The starting design is a 69-residue minibinder that lays two helices against its target, a heme-binding protein from Pseudomonadota. Every structure and outcome here is predicted, and nothing rests on measured binding.

Target sequence: MIQRNENGMPMKYSDRFTLADARQVARAAEEEALRHDWPMVIAVVDSGGHLVLQQRLDGAQLGSHEVARQKAETAVRFRRPTRVFEDALTQGGLHLRLLGMTNLVPLDGGIPLIRDGAVVGAIGVSGMRSDQDAQVAQAGADALPATAAQSEPESESRGGR

Starting design: SSFDFSSNPEKFEQLKELLLAFKEYVREEGGFSPERMENALFVMYHYAKNFFPGLDYEDFEEFFYEVLS

This is the structural model for those sequences.
């Protein structure tokens, strides 16, 4: 049975996501954070929600480690930017149930990584205001290669001696 | 609470109304476990910091439970 997002569109997962992909995403996010001198944590997860890499920029609060990872996990689990959940909190009403969910962080700064109409992973950022976190996360997401980045081929190395 | 919310009175009123609605939700649910309540406090604190960047956790916690009491 295919799960659907709130827009009614089925969005599938893909496990075609490499460390090279994650490094390109994290590098672009890091560059954006450094341009603004924002001390942040950047986390990248695969389509299963498993951490692929995490970078703590100097000066970032230690609590940002967990929050950045949780934003990435939320974004991949629910297949949408975590901004959707923060906006829902602002609306109030029944959306206040989000505050009781321990498996979801309803704060902006988590963005799914989408390639070929499938979720391949997510990026999560924490350290500043949630809109600044999201700006850095978007810069990372925008750098996801259009095709899966390949590890540089092993040179025909003779280092196996 | 010693924190001065007057720097953004419109957002303060919005935040207070959100917390009052949350209080009603907690009551309708028959209360929250300590874990669920701590999670709600954490989320609301980080949400509030978007509008009150000088707000520390201890001051927000006091305000949060004052509204919920």
């Amino acid at each position: 049975m295919i799960q659907r997002n709130e827009n009614g569109m089925p969005m599938k997962y893909s496990d075609r996501f490499t460390l090279a992909d994650a490094r390109q995403v994290a590098r672009a996010a890091e560059e954006e954070a450094l341009r603004h001198d924002w001390p942040m944590v950047i986390a990248v997860v695969d389509s299963g929600g498993h951490l692929v890499l995490q970078q703590r920029l100097d000066g970032a609060q230690l609590g940002s480690h967990e929050v950045a990872r949780q934003k990435a996990e939320t974004a991949v689990r629910f297949r949408r930017p975590t901004r959707v959940f923060e906006d829902a909190l602002t609306q109030g009403g029944l959306h206040l149930r989000l505050l009781g969910m321990t498996n979801l962080v309803p704060l902006d700064g988590g963005i799914p990584l989408i390639r070929d109409g499938a979720v391949v992973g997510a990026i999560g950022v924490s350290g500043m205001r949630s809109d600044q976190d999201a700006q850095v996360a978007q810069a990372g997401a925008d750098a996801l290669p259009a095709t899966a980045a390949q590890s540089e081929p092993e040179s025909e190395s003779r280092g196996g001696r | 609470s010693s924190f001065d919310f007057s720097s953004n009175p419109e957002k303060f009123e919005q935040l207070k109304e959100l917390l009052l609605a949350f209080k009603e939700y907690v009551r309708e649910e028959g209360g929250f476990s300590p874990e669920r309540m701590e999670n709600a406090l954490f989320v609301m604190y980080h949400y509030a910091k978007n509008f009150f960047p000088g707000l520390d956790y201890e001051d927000f916690e006091e305000f949060f439970y004052e509204v919920l009491s």

The binder's first helix rests on the target's Leu96, Arg97 and Leu99. Its second helix also covers Leu99, hydrogen-bonds to the target backbone from Leu99 to Met101, and reaches Val67, Glu86 and Ser130. Mutations are always in the binder, and each trial builds on the running best, initially this design.

True or false: phenylalanine 32 to methionine, in a loop lying against target Gly100, strengthens binding. False; predicted binding is essentially unchanged. The variant's placement is uncertain, so contacts cannot tell us why, and Phe32 stays.

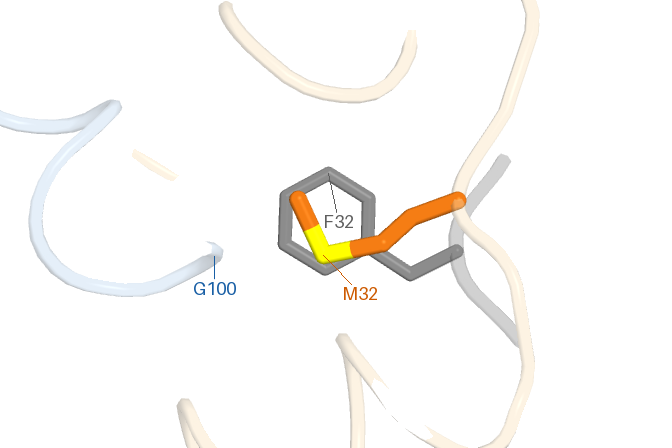
Phenylalanine 32 to methionine beside target Gly100, with the old side chain gray, the new one orange and the target blue. Only one of the repeated predictions is pictured each time, with dashes for its possible hydrogen bonds; the discussion ignores those that don't recur across predictions.

Are asparagine 39 to isoleucine, valine 43 to arginine and tyrosine 47 to arginine together affinity-enhancing or affinity-reducing? On the target, Asn39 hydrogen-bonds to the Leu99 and Met101 backbone, Val43 meets Leu99 and Pro106, and Tyr47 meets Glu86 and Thr90. They are expected to be reducing. No reliable pose emerges, but losing hydrogen bonds and pushing charge into a greasy patch could both cost something.

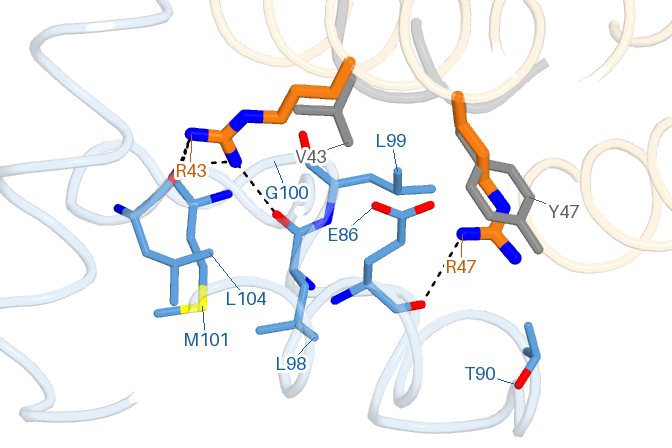
Valine 43 and tyrosine 47 to arginine, near target Glu86, Thr90 and Leu99.

What is your verdict on tyrosine 25 to phenylalanine, glutamate 35 to glycine and tyrosine 47 to threonine: help, hindrance or neither? The originals touch the target at Leu96 and Arg97, at Thr102, and at Glu86 and Thr90, respectively. A predicted hindrance. The new contacts are uncertain, though glycine may loosen the helix and threonine lacks tyrosine's reach.

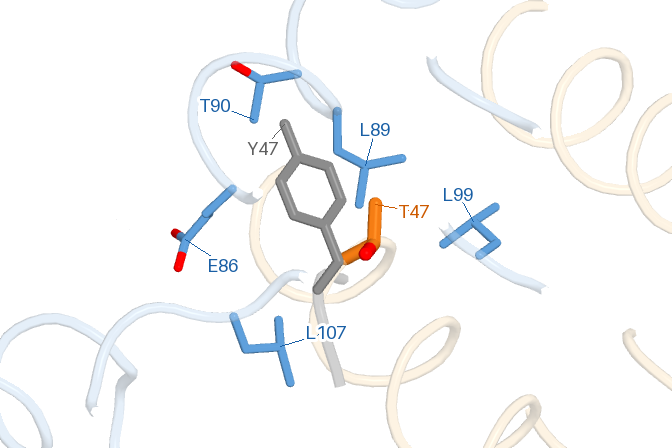
Tyrosine 47 to threonine, near target Glu86, Thr90 and Leu107.

Would you call leucine 18 to tyrosine, arginine 36 to lysine and asparagine 50 to histidine a gain or a loss? Leu18 touches target Leu96, while Arg36 hydrogen-bonds to the target's Gly100 backbone and Asn50 to its Glu86 and Ser130. Seemingly a loss, as modelled. Disturbed hydrogen bonds are a possible cause, but there is no trustworthy pose to check.

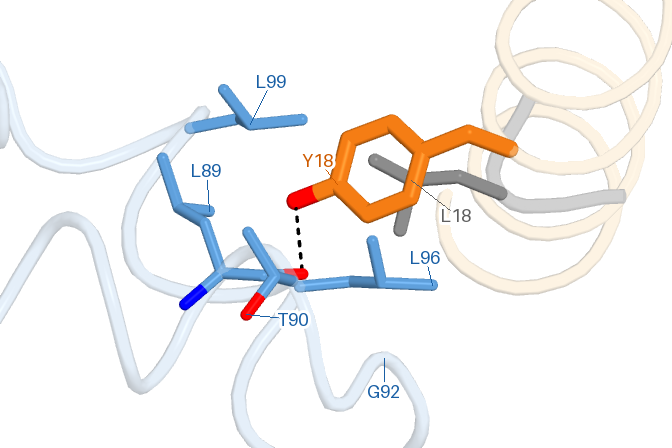
Leucine 18 to tyrosine, near target Leu89, Thr90 and Leu96.

Do asparagine 39 to leucine, histidine 46 to tyrosine and tyrosine 47 to leucine impair binding? Asn39 holds the target's backbone, His46 touches its Leu107, and Tyr47 its Glu86 and Thr90. Yes, predicted binding is impaired. The geometry is unresolved, but neither leucine side chain can hydrogen-bond, which may contribute.

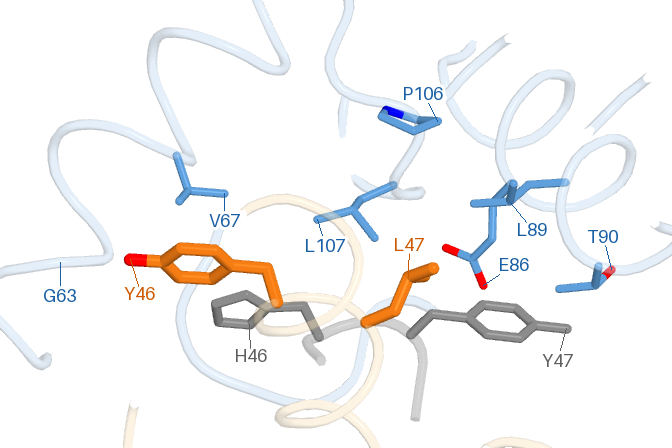
Tyrosine 47 to leucine and histidine 46 to tyrosine, near target Val67, Glu86 and Leu107.

True or false: tyrosine 25 to glutamine, replacing a ring against target Leu96 and Arg97, strengthens binding. False; computed binding hardly moves. The ring may be dispensable here, although the variant's pose is doubtful. The starting design remains the running best.

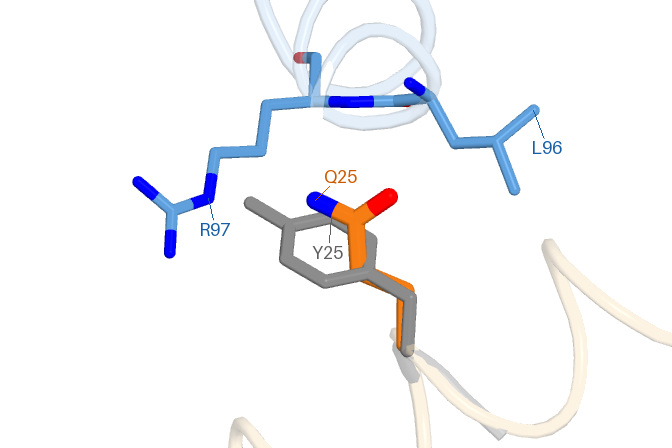
Tyrosine 25 to glutamine, laid onto the earlier design's pose beside target Leu96 and Arg97.

Should phenylalanine 22 to valine, arginine 36 to glutamine and lysine 49 to arginine enhance affinity or reduce it? Phe22 touches target Leu99, Arg36 bonds to the target's Gly100 backbone, and Lys49 has no lasting partner. They are expected to enhance it greatly, and all three enter the running best.

Val22 meets both target Leu96 and Leu99, Gln36 keeps the backbone bond while nestling against Gly100, and Arg49 grazes target Gln61. Binder Phe32 gains target Leu99, though Tyr47 loses its bond to target Thr90. Smaller side chains at 22 and 36 may allow a closer fit, but no single mutation can take the credit.

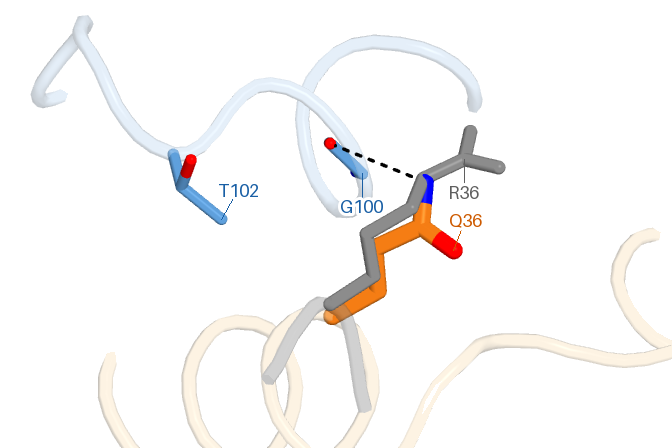
Arginine 36 to glutamine, beside target Gly100 and Thr102.

Are leucine 18 to phenylalanine, asparagine 39 to histidine and glutamate 66 to lysine a help, a hindrance or neither? Leu18 now only brushes target Leu89, Thr90 and Leu96; Asn39 bonds to the target's Leu99 backbone and touches Thr102; Glu66, in the binder's third helix, has no regular contact. A large predicted help, and all three are carried forward.

Phe18 settles against target Leu89 and Leu96. His39 touches target Leu99 and Thr102 and hydrogen-bonds to the backbone of Met101 and Leu104, while Lys66 stays unengaged. Fuller hydrophobic packing and a better grip on the target loop are both plausible reasons.

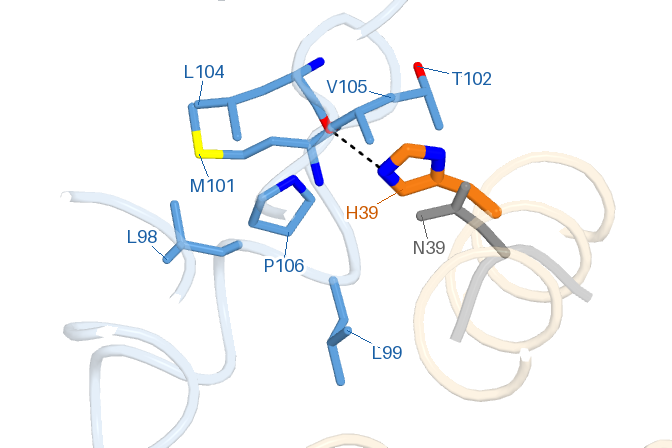
Asparagine 39 to histidine, among target Leu99, Met101, Thr102 and Leu104.

In your view, is phenylalanine 42 to methionine, against target Val67, a gain or a loss? A predicted gain, and it joins the running best. Met42 still touches Val67. Binder Ala40 picks up target Leu99, Tyr47 trades packing for a hydrogen bond at target Thr90, and Asn50 leaves target Arg129. A flexible side chain perhaps lets the second helix seat better.

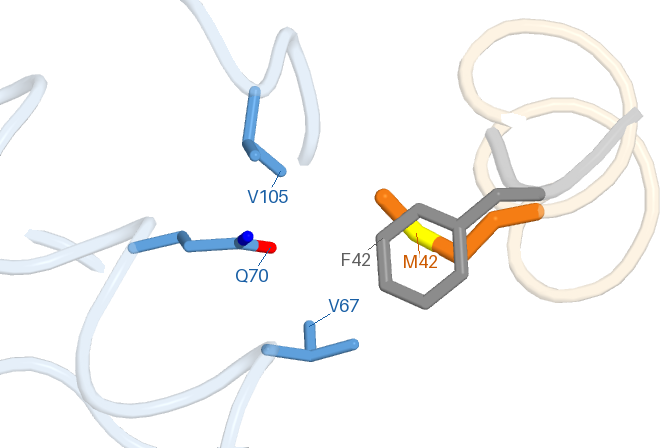
Phenylalanine 42 to methionine, near target Val67, Gln70 and Val105.

Do phenylalanine 5 to tyrosine, alanine 21 to glutamate and methionine 44 to leucine impair binding? Phe5 has no steady partner, Ala21 skims target Leu96, and Met44 touches target Leu99. No; modelled binding is left intact, and the running best stands. Tyr5 stays free, Leu44 keeps Leu99, and Glu21 leans on Leu96 and bonds to the target's Gly93 backbone. Contacts lost by binder Ala40 and Tyr47 may offset these additions.

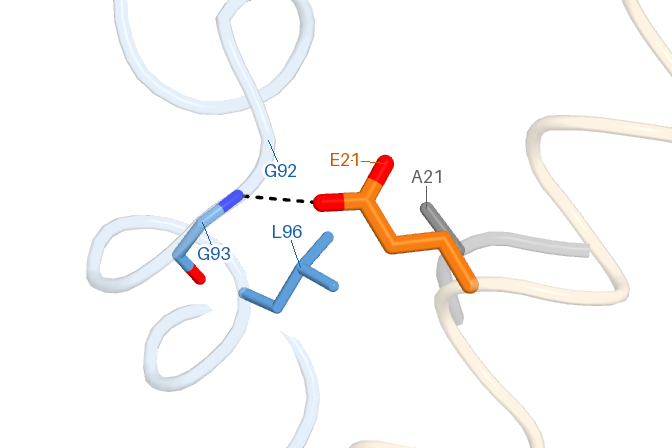
Alanine 21 to glutamate, near target Gly92, Gly93 and Leu96.

True or false: histidine 39 to methionine, where the ring touches target Thr102 and bonds to the Met101 and Leu104 backbone, strengthens binding. False; predicted binding gets far weaker. Met39 merely brushes target Gln70 and Thr102. Binder Val22, Met44 and Tyr47 lose contacts too, although Tyr47 regains packing against target Thr90. This lone mutation suggests that the backbone hydrogen bonds anchor the wider interface.

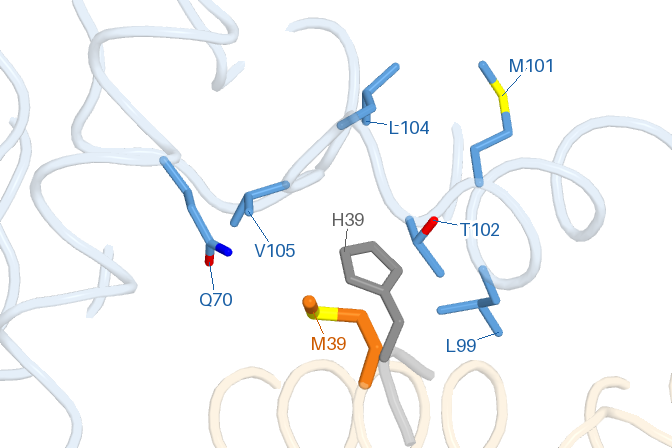
Histidine 39 to methionine, near target Gln70, Met101, Thr102 and Leu104.

Are glutamine 36 to histidine, histidine 39 to leucine and asparagine 50 to tryptophan enhancing or reducing? The originals hydrogen-bond to the target at Gly100, at Met101 and Leu104, and at Glu86 and Ser130, respectively. They are expected to reduce affinity sharply. The variant cannot be placed reliably, but another nonpolar residue at 39 is a likely contributor.

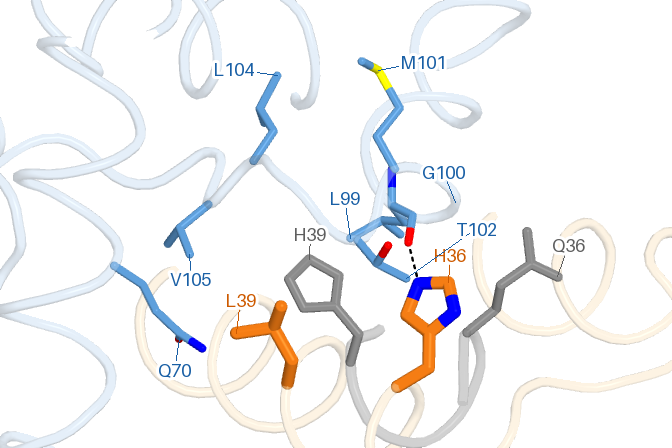
Histidine 39 to leucine and glutamine 36 to histidine, near target Gly100, Met101 and Leu104.

Your verdict on methionine 44 to leucine alone, against target Leu99: help or hindrance? Neither, really, by prediction, so Met44 stays. Leu44 keeps that contact, and binder Tyr47 adds packing against target Leu89 and Thr90. Either hydrophobic side chain seems to serve.

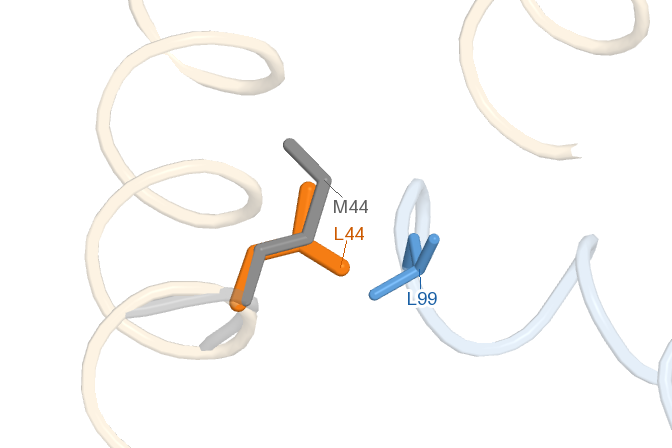
Methionine 44 to leucine, beside target Leu99.

Would you count glutamate 13 to lysine, glutamine 14 to arginine and glutamate 28 to alanine, all first-helix positions without stable target contacts, as a gain or a loss? Seemingly a wash in the computation, and none is kept. The replacements find no partners either, which probably explains why the shift toward positive charge matters so little.

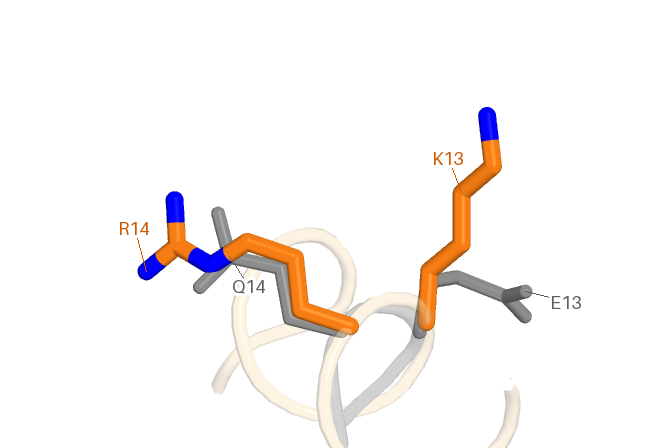
Glutamate 13 to lysine and glutamine 14 to arginine, with no target residue close enough to draw.

Do glutamate 13 to lysine, glutamate 17 to aspartate and alanine 21 to glutamate impair binding? Only Ala21 reaches the target, lightly, at Leu96. No; predicted binding holds level, and the running best is unchanged. Lys13 and Asp17 remain unengaged, while Glu21 again finds target Leu96 and the Gly93 backbone, apparently to little effect.

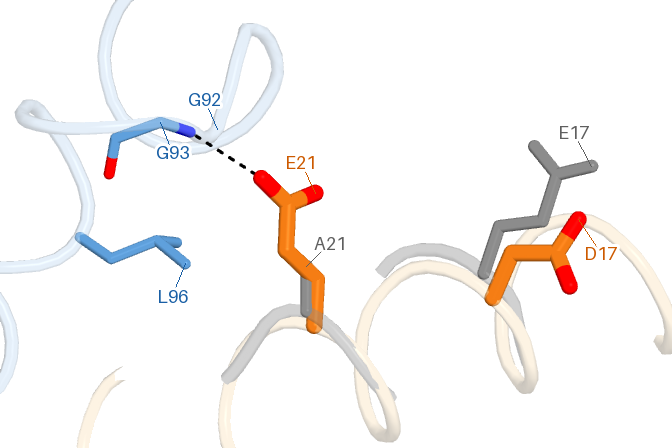
Alanine 21 to glutamate and glutamate 17 to aspartate, near target Gly93 and Leu96.

True or false: valine 22 to methionine, phenylalanine 32 to tyrosine and asparagine 50 to glutamine strengthen binding. On the target, Val22 touches Leu96 and Leu99, Phe32 touches Leu99 and Gly100, and Asn50 bridges Glu86 and Ser130. False; modelled binding gets much weaker.

Tyr32 adds a bond to the target's Gly100 backbone, but Met22 loses target Leu96. Gln50 still bonds to the side chain of target Ser130 but loses its backbone and Glu86, and binder Tyr47 loses its Glu86 contact and Thr90 bond. The longer amide may disrupt this network, though the other mutations could share the blame.

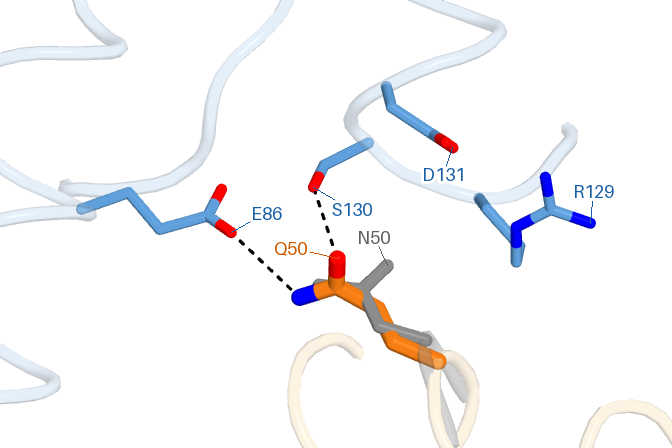
Asparagine 50 to glutamine, near target Glu86, Arg129 and Ser130.

Is alanine 21 to glutamate by itself, at that light contact with target Leu96, affinity-enhancing or affinity-reducing? It is expected to be neither, and Ala21 stays. Glu21 rests on Leu96 and bonds to the target's Gly93 backbone, but the cost of pulling water off a carboxylate may cancel the benefit.

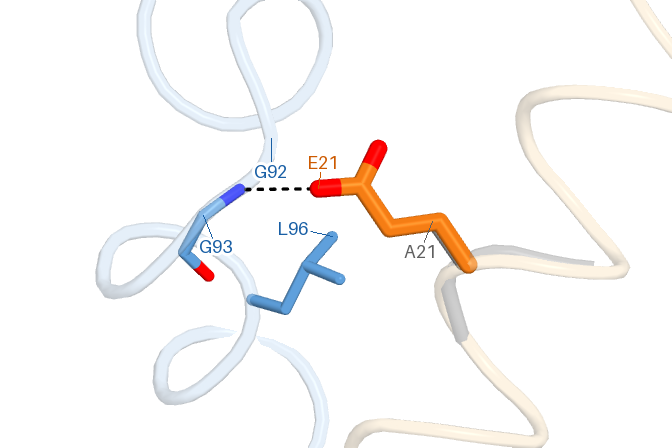
Alanine 21 to glutamate, beside target Gly92, Gly93 and Leu96.

The overall best is therefore the design completed by Met42, which also carries Phe18, Val22, Gln36, His39, Arg49 and Lys66. It is predicted to bind far better than the start, with a confidently modelled interface.

Final design: SSFDFSSNPEKFEQLKEFLLAVKEYVREEGGFSPEQMEHALMVMYHYARNFFPGLDYEDFEEFFYKVLS

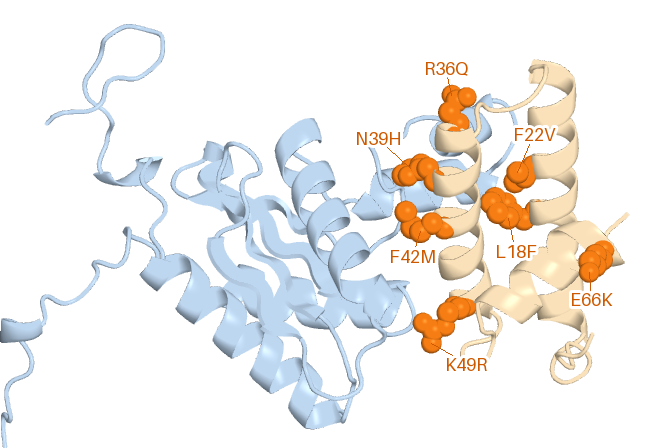
The whole final complex, with the target pale blue, the binder pale orange and side chains that differ from the start as orange spheres.

What does this target want? The predictions favor hydrophobic cover for its Leu89, Leu96 and Leu99, supplied by binder Phe18, Val22, Phe32, Ala40, Val43 and either methionine or leucine at 44. Against target Val67, they prefer flexible methionine to phenylalanine at 42.

They also favor well-placed hydrogen bonds: binder His39 to the target's Met101 and Leu104 backbone, Gln36 to its Gly100 backbone, and short Asn50 to its Glu86 and Ser130, flanked by Tyr47 and Arg49 reaching its Thr90 and Gln61. Of these, only His39 is tested alone.

Above all, they argue against a nonpolar side chain at binder position 39. Combinations that replace Tyr47 or Asn50 consistently fare worse, while changing charges on the first helix or adding a hydrogen bond from position 21 brings no predicted gain.